Nanobody recognition of a helical surface on a HEAT repeat protein

The target was a HEAT repeat domain-containing protein from Chromobacterium vaccinii, possibly a single domain of it. The site lay on helices between Met78 and Leu103, where nonpolar residues sat among glutamines and acidic side chains. No binder described here was made or tested; all structures and binding effects were computed.

Target sequence: MQFLPEENYSKEEAKVISKSDDKLLICKMLTSLSNIDDFEWTQSFLLTHIGDEDLDINRCAIYGLAGVARNFGKIDKMKFQQAVLDIPAKHAEELEGVIQDALDDFAIYTQHGRLG

Starting nanobody sequence: QVQLQESGGGLVQAGGSLRLSCAASGRTDSIDEVGWFRQAPGKEREFVAAIFVRLGVTKYVDSVKGRFTISRDNSKNTVYLEMNSLKPEDTAVYYCGAILSFRVRYYRPSSYDYWGQGTQVTVSS

Here is the predicted structure of the unmutated complex.
């Protein structure tokens, strides 16, 4: 089933929100960001948040990238893998499941999935 | 399905160098990560270095950064650990391990699907 996300945030709004101290709003923005019609910008912006010191921000950025794969039908899997290798070890323990789920989603939505 | 064999261990004086080899056979095209671990008597097997063979990314434990280098052969069936400026505390049995899929917890032994038998490195004062 194809889901078309609502257009909730501009690039400029995303930049402002990302600098705020409102974690819930940041996560809402990151998970919705794939509705911006600019694959390269959106993927790059989300990738920069994978290394955040806050565990929840990391998780939401990964969810956002799964959304990019779903909405655009493409993702740079190698850049994703390189980015998650730079997260702090303390977060890697908590995020491995989320990371593996995202990699599975990439395979499904970019037409590399065998069963999808 | 994958066999790993370490070699290159031995006795060396402090400040010396050794190069360990991890030769892989079997379904080697399935390997995503190769890691080196070490185990001193009475201690747990600890992470030393890893290489993500498809990405070309290398990782090291802090105590070996600048002294050890992990690399792979162009044939892609052998991974090396070049150990320079060796210290007595580097004395251990060194094991190589392989992971068949991408894992972010490369530093944990439990992530590894296959192991070699180990090679002894002894660094004397």
């Amino acid at each position: 089933m194809q889901f078309l996300p609502e257009e909730n945030y501009s690039k400029e709004e995303a930049k402002v929100i990302s600098k705020s101290d409102d974690k819930l709003l940041i996560c809402k923005m990151l998970t919705s960001l794939s509705n911006i019609d600019d694959f390269e910008w959106t993927q790059s912006f989300l990738l920069t948040h994978i290394g955040d010191e806050d565990l929840d921000i990391n998780r939401c950025a990964i969810y956002g990238l799964a959304g990019v794969a779903r909405n655009f039908g493409k993702i740079d899997k190698m850049k994703f893998q390189q980015a998650v290798l730079d997260i702090p070890a303390k977060h890697a323990e908590e995020l491995e499941g989320v990371i593996q789920d995202a990699l599975d989603d990439f395979a499904i939505y970019t037409q590399h999935g065998r069963l999808g | 399905q994958v066999q790993l064999q370490e070699s290159g261990g031995g006795l060396v004086q402090a400040g010396g160098s050794l190069r360990l080899s991890c030769a892989a056979s079997g379904r080697t095209d399935s390997i995503d990560e190769v890691g080196w671990f070490r185990q001193a008597p009475g201690k747990e097997r600890e992470f030393v270095a890893a290489i993500f063979v498809r990405l070309g990314v290398t990782k090291y434990v802090d105590s070996v950064k600048g002294r050890f280098t992990i690399s792979r052969d162009n044939s892609k069936n052998t991974v090396y650990l070049e150990m320079n400026s060796l210290k007595p505390e580097d004395t251990a049995v060194y094991y190589c391990g392989a992971i068949l899929s991408f894992r972010v917890r490369y530093y944990r032994p439990s992530s590894y699907d296959y192991w070699g038998q180990g090679t002894q490195v002894t660094v004397s004062s």

Numbering runs sequentially along each chain rather than by an antibody scheme. The nanobody met the target through two loops, CDR2 and CDR3. Each mutant was built on, and compared with, the running best, initially the starting design.

L55D+F102S+R103N+Y107F on the binder sent predicted binding sharply down. In the starting design, Leu55 of CDR2 lay against target Met78 and Gln81. In CDR3, Phe102 covered target Gln81, Val84 and Leu85, while Tyr107 touched Ala89 and hydrogen-bonded to Glu93. The mutant could not be placed reliably, plausibly because small polar groups had replaced nonpolar ones at 55 and 102.

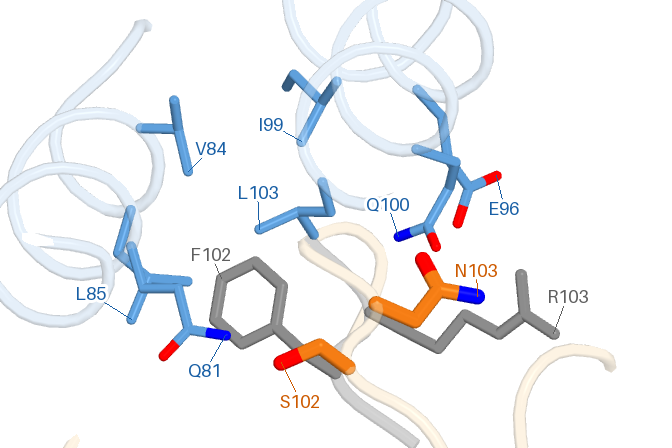
F102S and R103N overlaid on the earlier pose near target Val84, Leu85 and Glu96, with old side chains gray, new ones orange and target residues blue. Only one of the repeated predictions is pictured each time, with dashes for its possible hydrogen bonds; the text counts only contacts that most of the models share.

Variant L55H+F102L+V104K+Y107N behaved, in prediction, as a severely compromised binder. Its position on the target was uncertain. The binder's Val104 had nestled among target Val84, Ala92, Glu96 and Ile99, a largely nonpolar setting where a lysine would probably be costly to bury, although the other substitutions also altered contact residues.

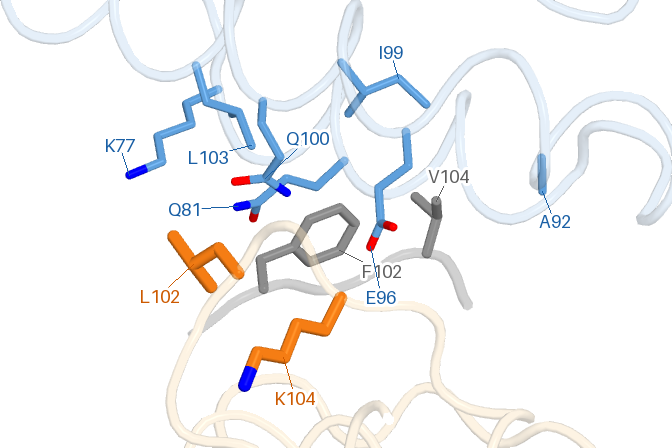
F102L and V104K overlaid on the earlier pose near target Gln81, Ala92, Glu96 and Ile99.

For L55K+Y107L, the takeaway was that predicted binding deteriorated greatly. No dependable bound model emerged. Lysine brought a charge to the binder position facing target Met78, and leucine lacked the hydroxyl with which Tyr107 could bond to target Glu93; either might have been responsible.

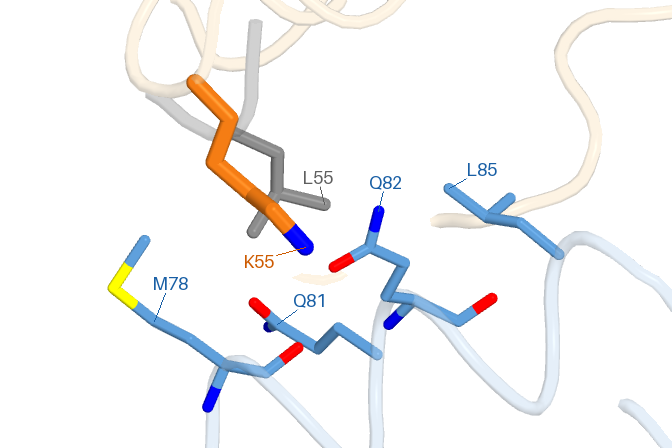
L55K overlaid on the earlier pose near target Met78, Gln81, Gln82 and Leu85.

F102Y+R103P was predicted to render the binder far less potent at binding the target, and it left the docking unresolved. The binder's Arg103 had only grazed target Glu96 and Gln100, but its neighbour Phe102 made a backbone hydrogen bond to Gln100. Proline may have distorted this stretch, or the added hydroxyl at 102 may have fitted poorly.

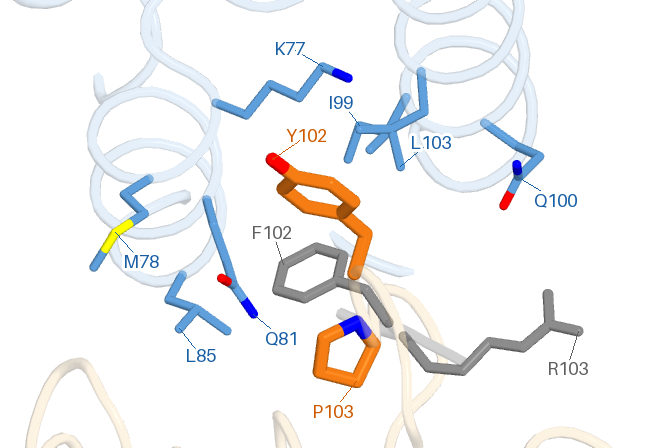
F102Y and R103P near target Gln81, Leu85, Ile99 and Gln100.

For the F52H+R54H+R103Y+Y107P variant, predicted affinity fell steeply. The binder's two arginines had been marginal contacts, whereas Phe52 had rested on target Leu85. With no trustworthy complex to inspect, a more polar ring at 52 and a proline constraining CDR3 were only candidate explanations.

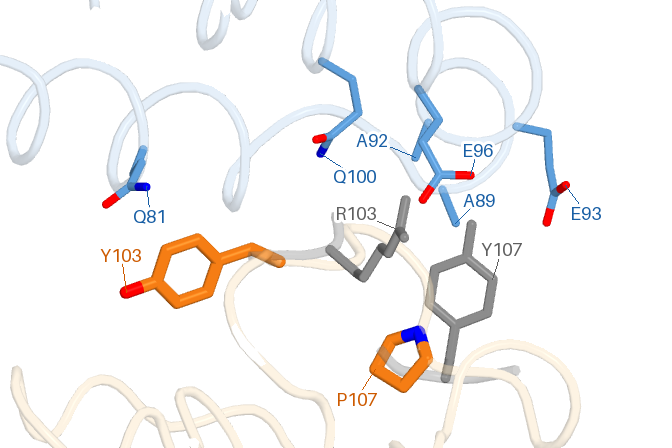
R103Y and Y107P overlaid on the earlier pose near target Ala89, Glu93, Glu96 and Gln100.

The modelled grip of the L55F+F102Y variant loosened drastically, and its orientation became unclear. Both substitutions added bulk to the binder beside target Gln81. This suggested that the patch was sensitive to shape as well as polarity, though the two effects could not be separated.

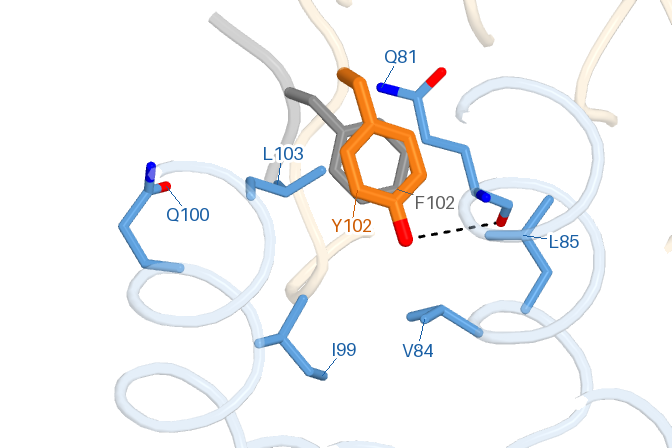
F102Y near target Gln81, Val84, Leu85 and Leu103.

F102T+Y107D on the binder took predicted binding far down, again without a settled placement. Threonine was probably too small to cover target Val84 and Leu85 as Phe102 had, and aspartate put a negative charge where Tyr107 had bonded to the acidic target Glu93.

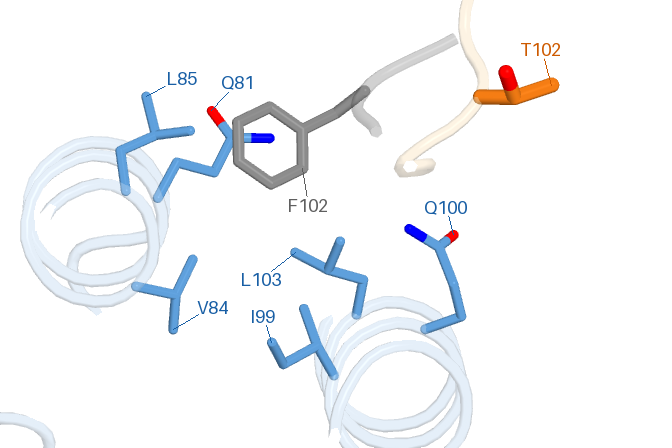
F102T overlaid on the earlier pose near target Gln81, Val84, Leu85 and Ile99.

Variant R54E+R108K behaved, in prediction, as an improved binder and became the running best. Glu54 of the binder brushed target Met78 as lightly as arginine had, while Lys108 gave up the salt bridge Arg108 had made to target Glu93. The binder also lost Val57's contact with Leu85 and Tyr107's hydrogen bond to Glu93. These contacts did not explain the gain.

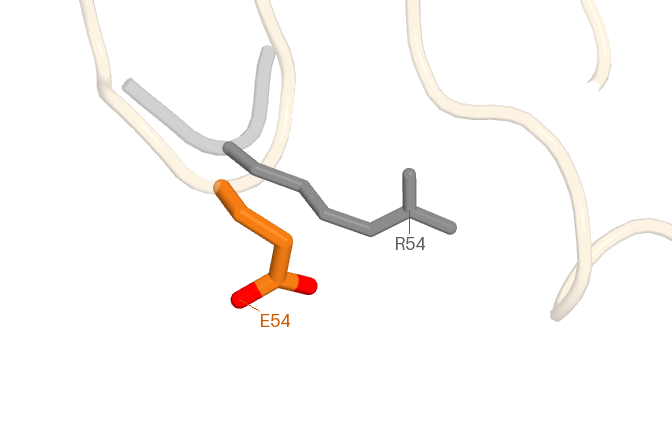
R54E, with no target residue close enough to be drawn.

With L55E+R105K, the takeaway was that predicted binding deteriorated badly. The binder's Arg105 had stretched along target Ala92, Glu93 and Glu96, forming a salt bridge with Glu96. Lysine kept that positive charge, whereas Glu55 replaced a nonpolar contact to target Met78 with an acid. The latter seemed the harsher change, but no reliable complex was available to confirm it.

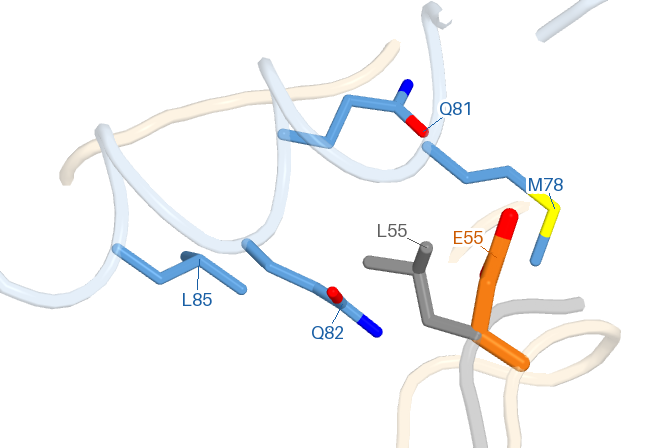
L55E overlaid on the earlier pose near target Met78, Gln81, Gln82 and Leu85.

F52R+R103K was expected to leave the binder much less potent at binding the target, and no convincing bound arrangement was found. Lysine at 103 was a conservative change at a slight contact. Suspicion fell more on arginine at 52, which offered a charged group to target Leu85 in place of an aromatic ring.

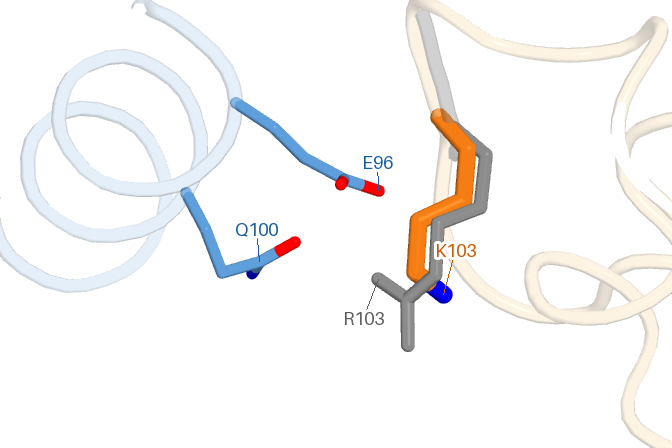
R103K near target Glu96 and Gln100.

For the R103S+R105L variant, predicted affinity rose, and both substitutions were carried forward. The binder's short Ser103 hydrogen-bonded to target Glu96, which Arg103 had hardly reached. Leu105 surrendered the salt bridge to Glu96 but still lay along Ala92, Glu93 and Glu96, suggesting that packing could suffice there. Elsewhere on the binder, Lys108 formed a salt bridge to target Glu93, and Val57 regained contact with Leu85 as Val104 lost it. Neither substitution could be credited alone.

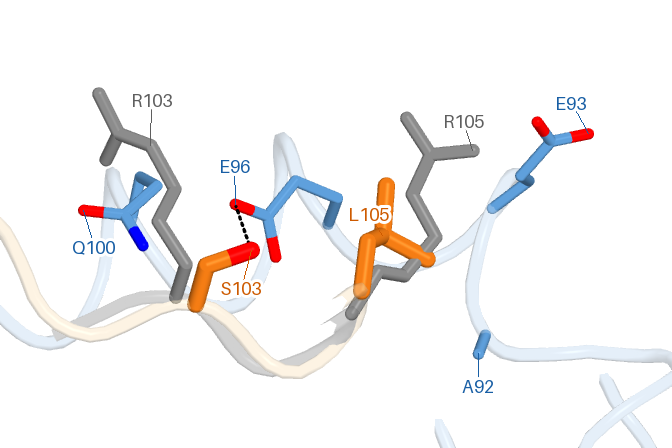
R105L and R103S near target Ala92, Glu93, Glu96 and Gln100.

The modelled grip of the L55I+F102Y+S103E+K108R variant loosened. The binder's Ile55 and Arg108 kept their predecessors' contacts, and Val104 touched target Leu85 again. Tyr102 retained the ring's packing and bonded to the backbone of target Gln81, but lost the backbone hydrogen bond to Gln100. Glu103 set a negative charge beside target Glu96, where serine had made a hydrogen bond, so repulsion probably contributed.

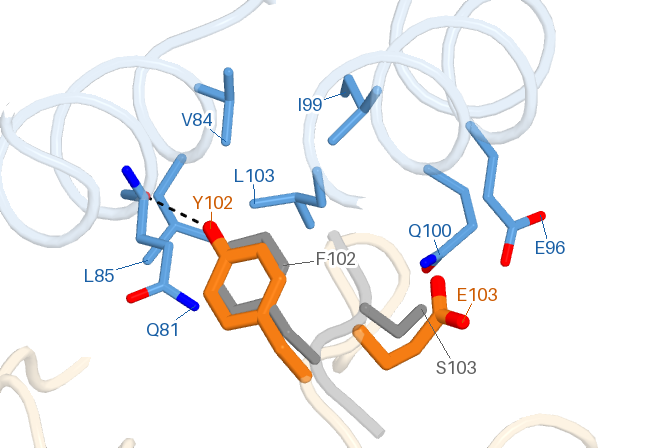
F102Y and S103E near target Gln81, Leu85, Glu96 and Gln100.

K59S+F102L+V104L+K108N on the binder drove predicted binding far down. Lys59 had hydrogen-bonded to the backbone of target Leu85 and paired with Asp86, and Lys108 had paired with Glu93; neutral replacements could form neither salt bridge. The leucines also reshaped the surface meeting target Val84 and Ile99. The mutant had no well-defined binding mode, leaving these causes entangled.

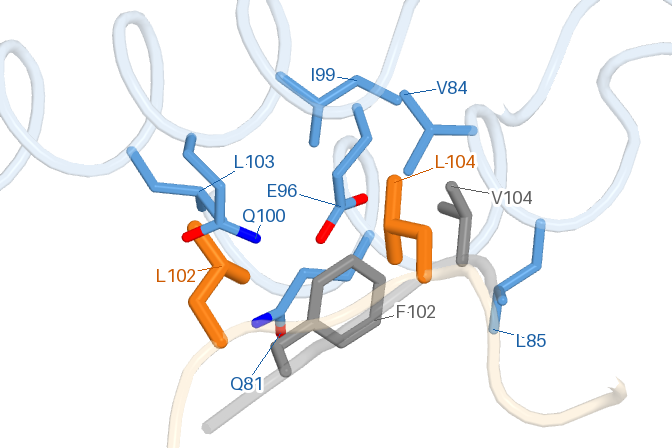
F102L and V104L overlaid on the earlier pose near target Val84, Leu85, Ile99 and Leu103.

Variant E33S+V53L+S101R+P109L behaved, in prediction, as an improved binder and became the running best. None of these binder positions, spread over CDR1, CDR2 and CDR3, touched the target consistently before or after. The only contact gained was between the binder's Val104 and target Leu85. The substitutions may have acted indirectly, by adjusting the loops or adding net positive charge opposite an acidic surface.

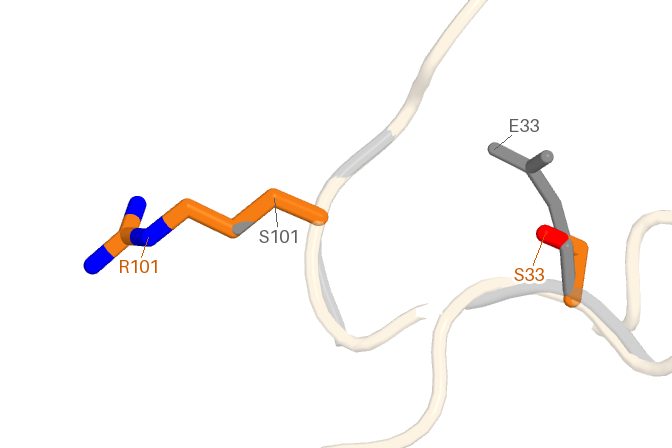
S101R and E33S, with no target residue close enough to be drawn.

The takeaway for L55E+L105F was that predicted binding deteriorated steeply. The binder's Glu55 still touched target Met78 and hydrogen-bonded to Gln81, and Phe105 met the same residues as leucine had. However, Phe102 lost its backbone bond to target Gln100, Ser103 its bond to Glu96, and Val104 its contact with Leu85. The larger ring may have displaced CDR3, or the acid at 55 may have shifted the whole binder.

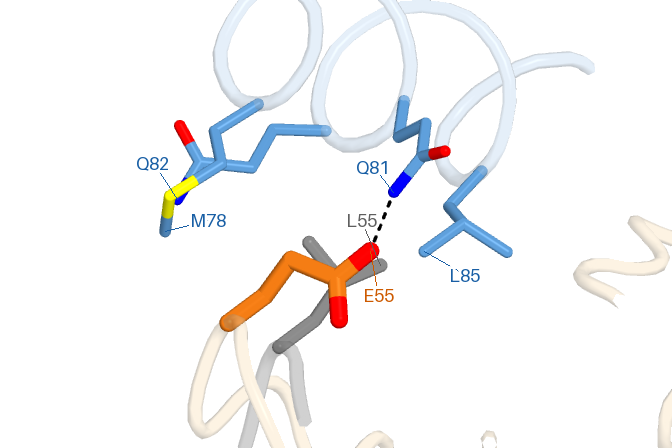
L55E near target Met78, Gln81, Gln82 and Leu85.

The best design overall therefore carried E33S+V53L+R54E+S101R+R103S+R105L+R108K+P109L. It was predicted to bind far better than the starting nanobody, through a confidently modelled interface.

Final nanobody sequence: QVQLQESGGGLVQAGGSLRLSCAASGRTDSIDSVGWFRQAPGKEREFVAAIFLELGVTKYVDSVKGRFTISRDNSKNTVYLEMNSLKPEDTAVYYCGAILRFSVLYYKLSSYDYWGQGTQVTVSS

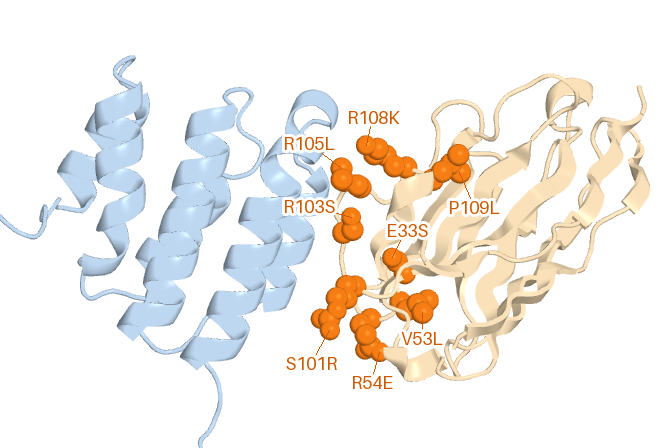
The whole final complex, with the target pale blue, the binder pale orange and side chains that differ from the start as orange spheres.

The predictions favored a binder that surrounded target Leu85 with nonpolar and aromatic side chains, supplied by Phe52, Val57, Phe102, Val104 and Tyr106. Phe102 and Val104 also covered the adjoining target surface around Val84, Ile99 and Leu103, while their backbones bonded to Gln100 and Glu96, respectively. Leu55 suited target Met78 and Gln81. Every mutant altering binder position 52, 55, 102 or 104 was predicted to bind worse, although always in the company of other substitutions.

Around this core, the predictions favored lysines at binder positions 59 and 108 facing target Asp86 and Glu93, a small hydrogen-bond donor at 103 facing Glu96, and leucine at 105 along Ala92, Glu93 and Glu96. Not every approach to a target acid needed a positive charge. The changes to avoid, on this evidence, were charged groups in the nonpolar core, a smaller or hydroxylated side chain at 102, an acid beside target Glu96, and proline at binder position 103 or 107.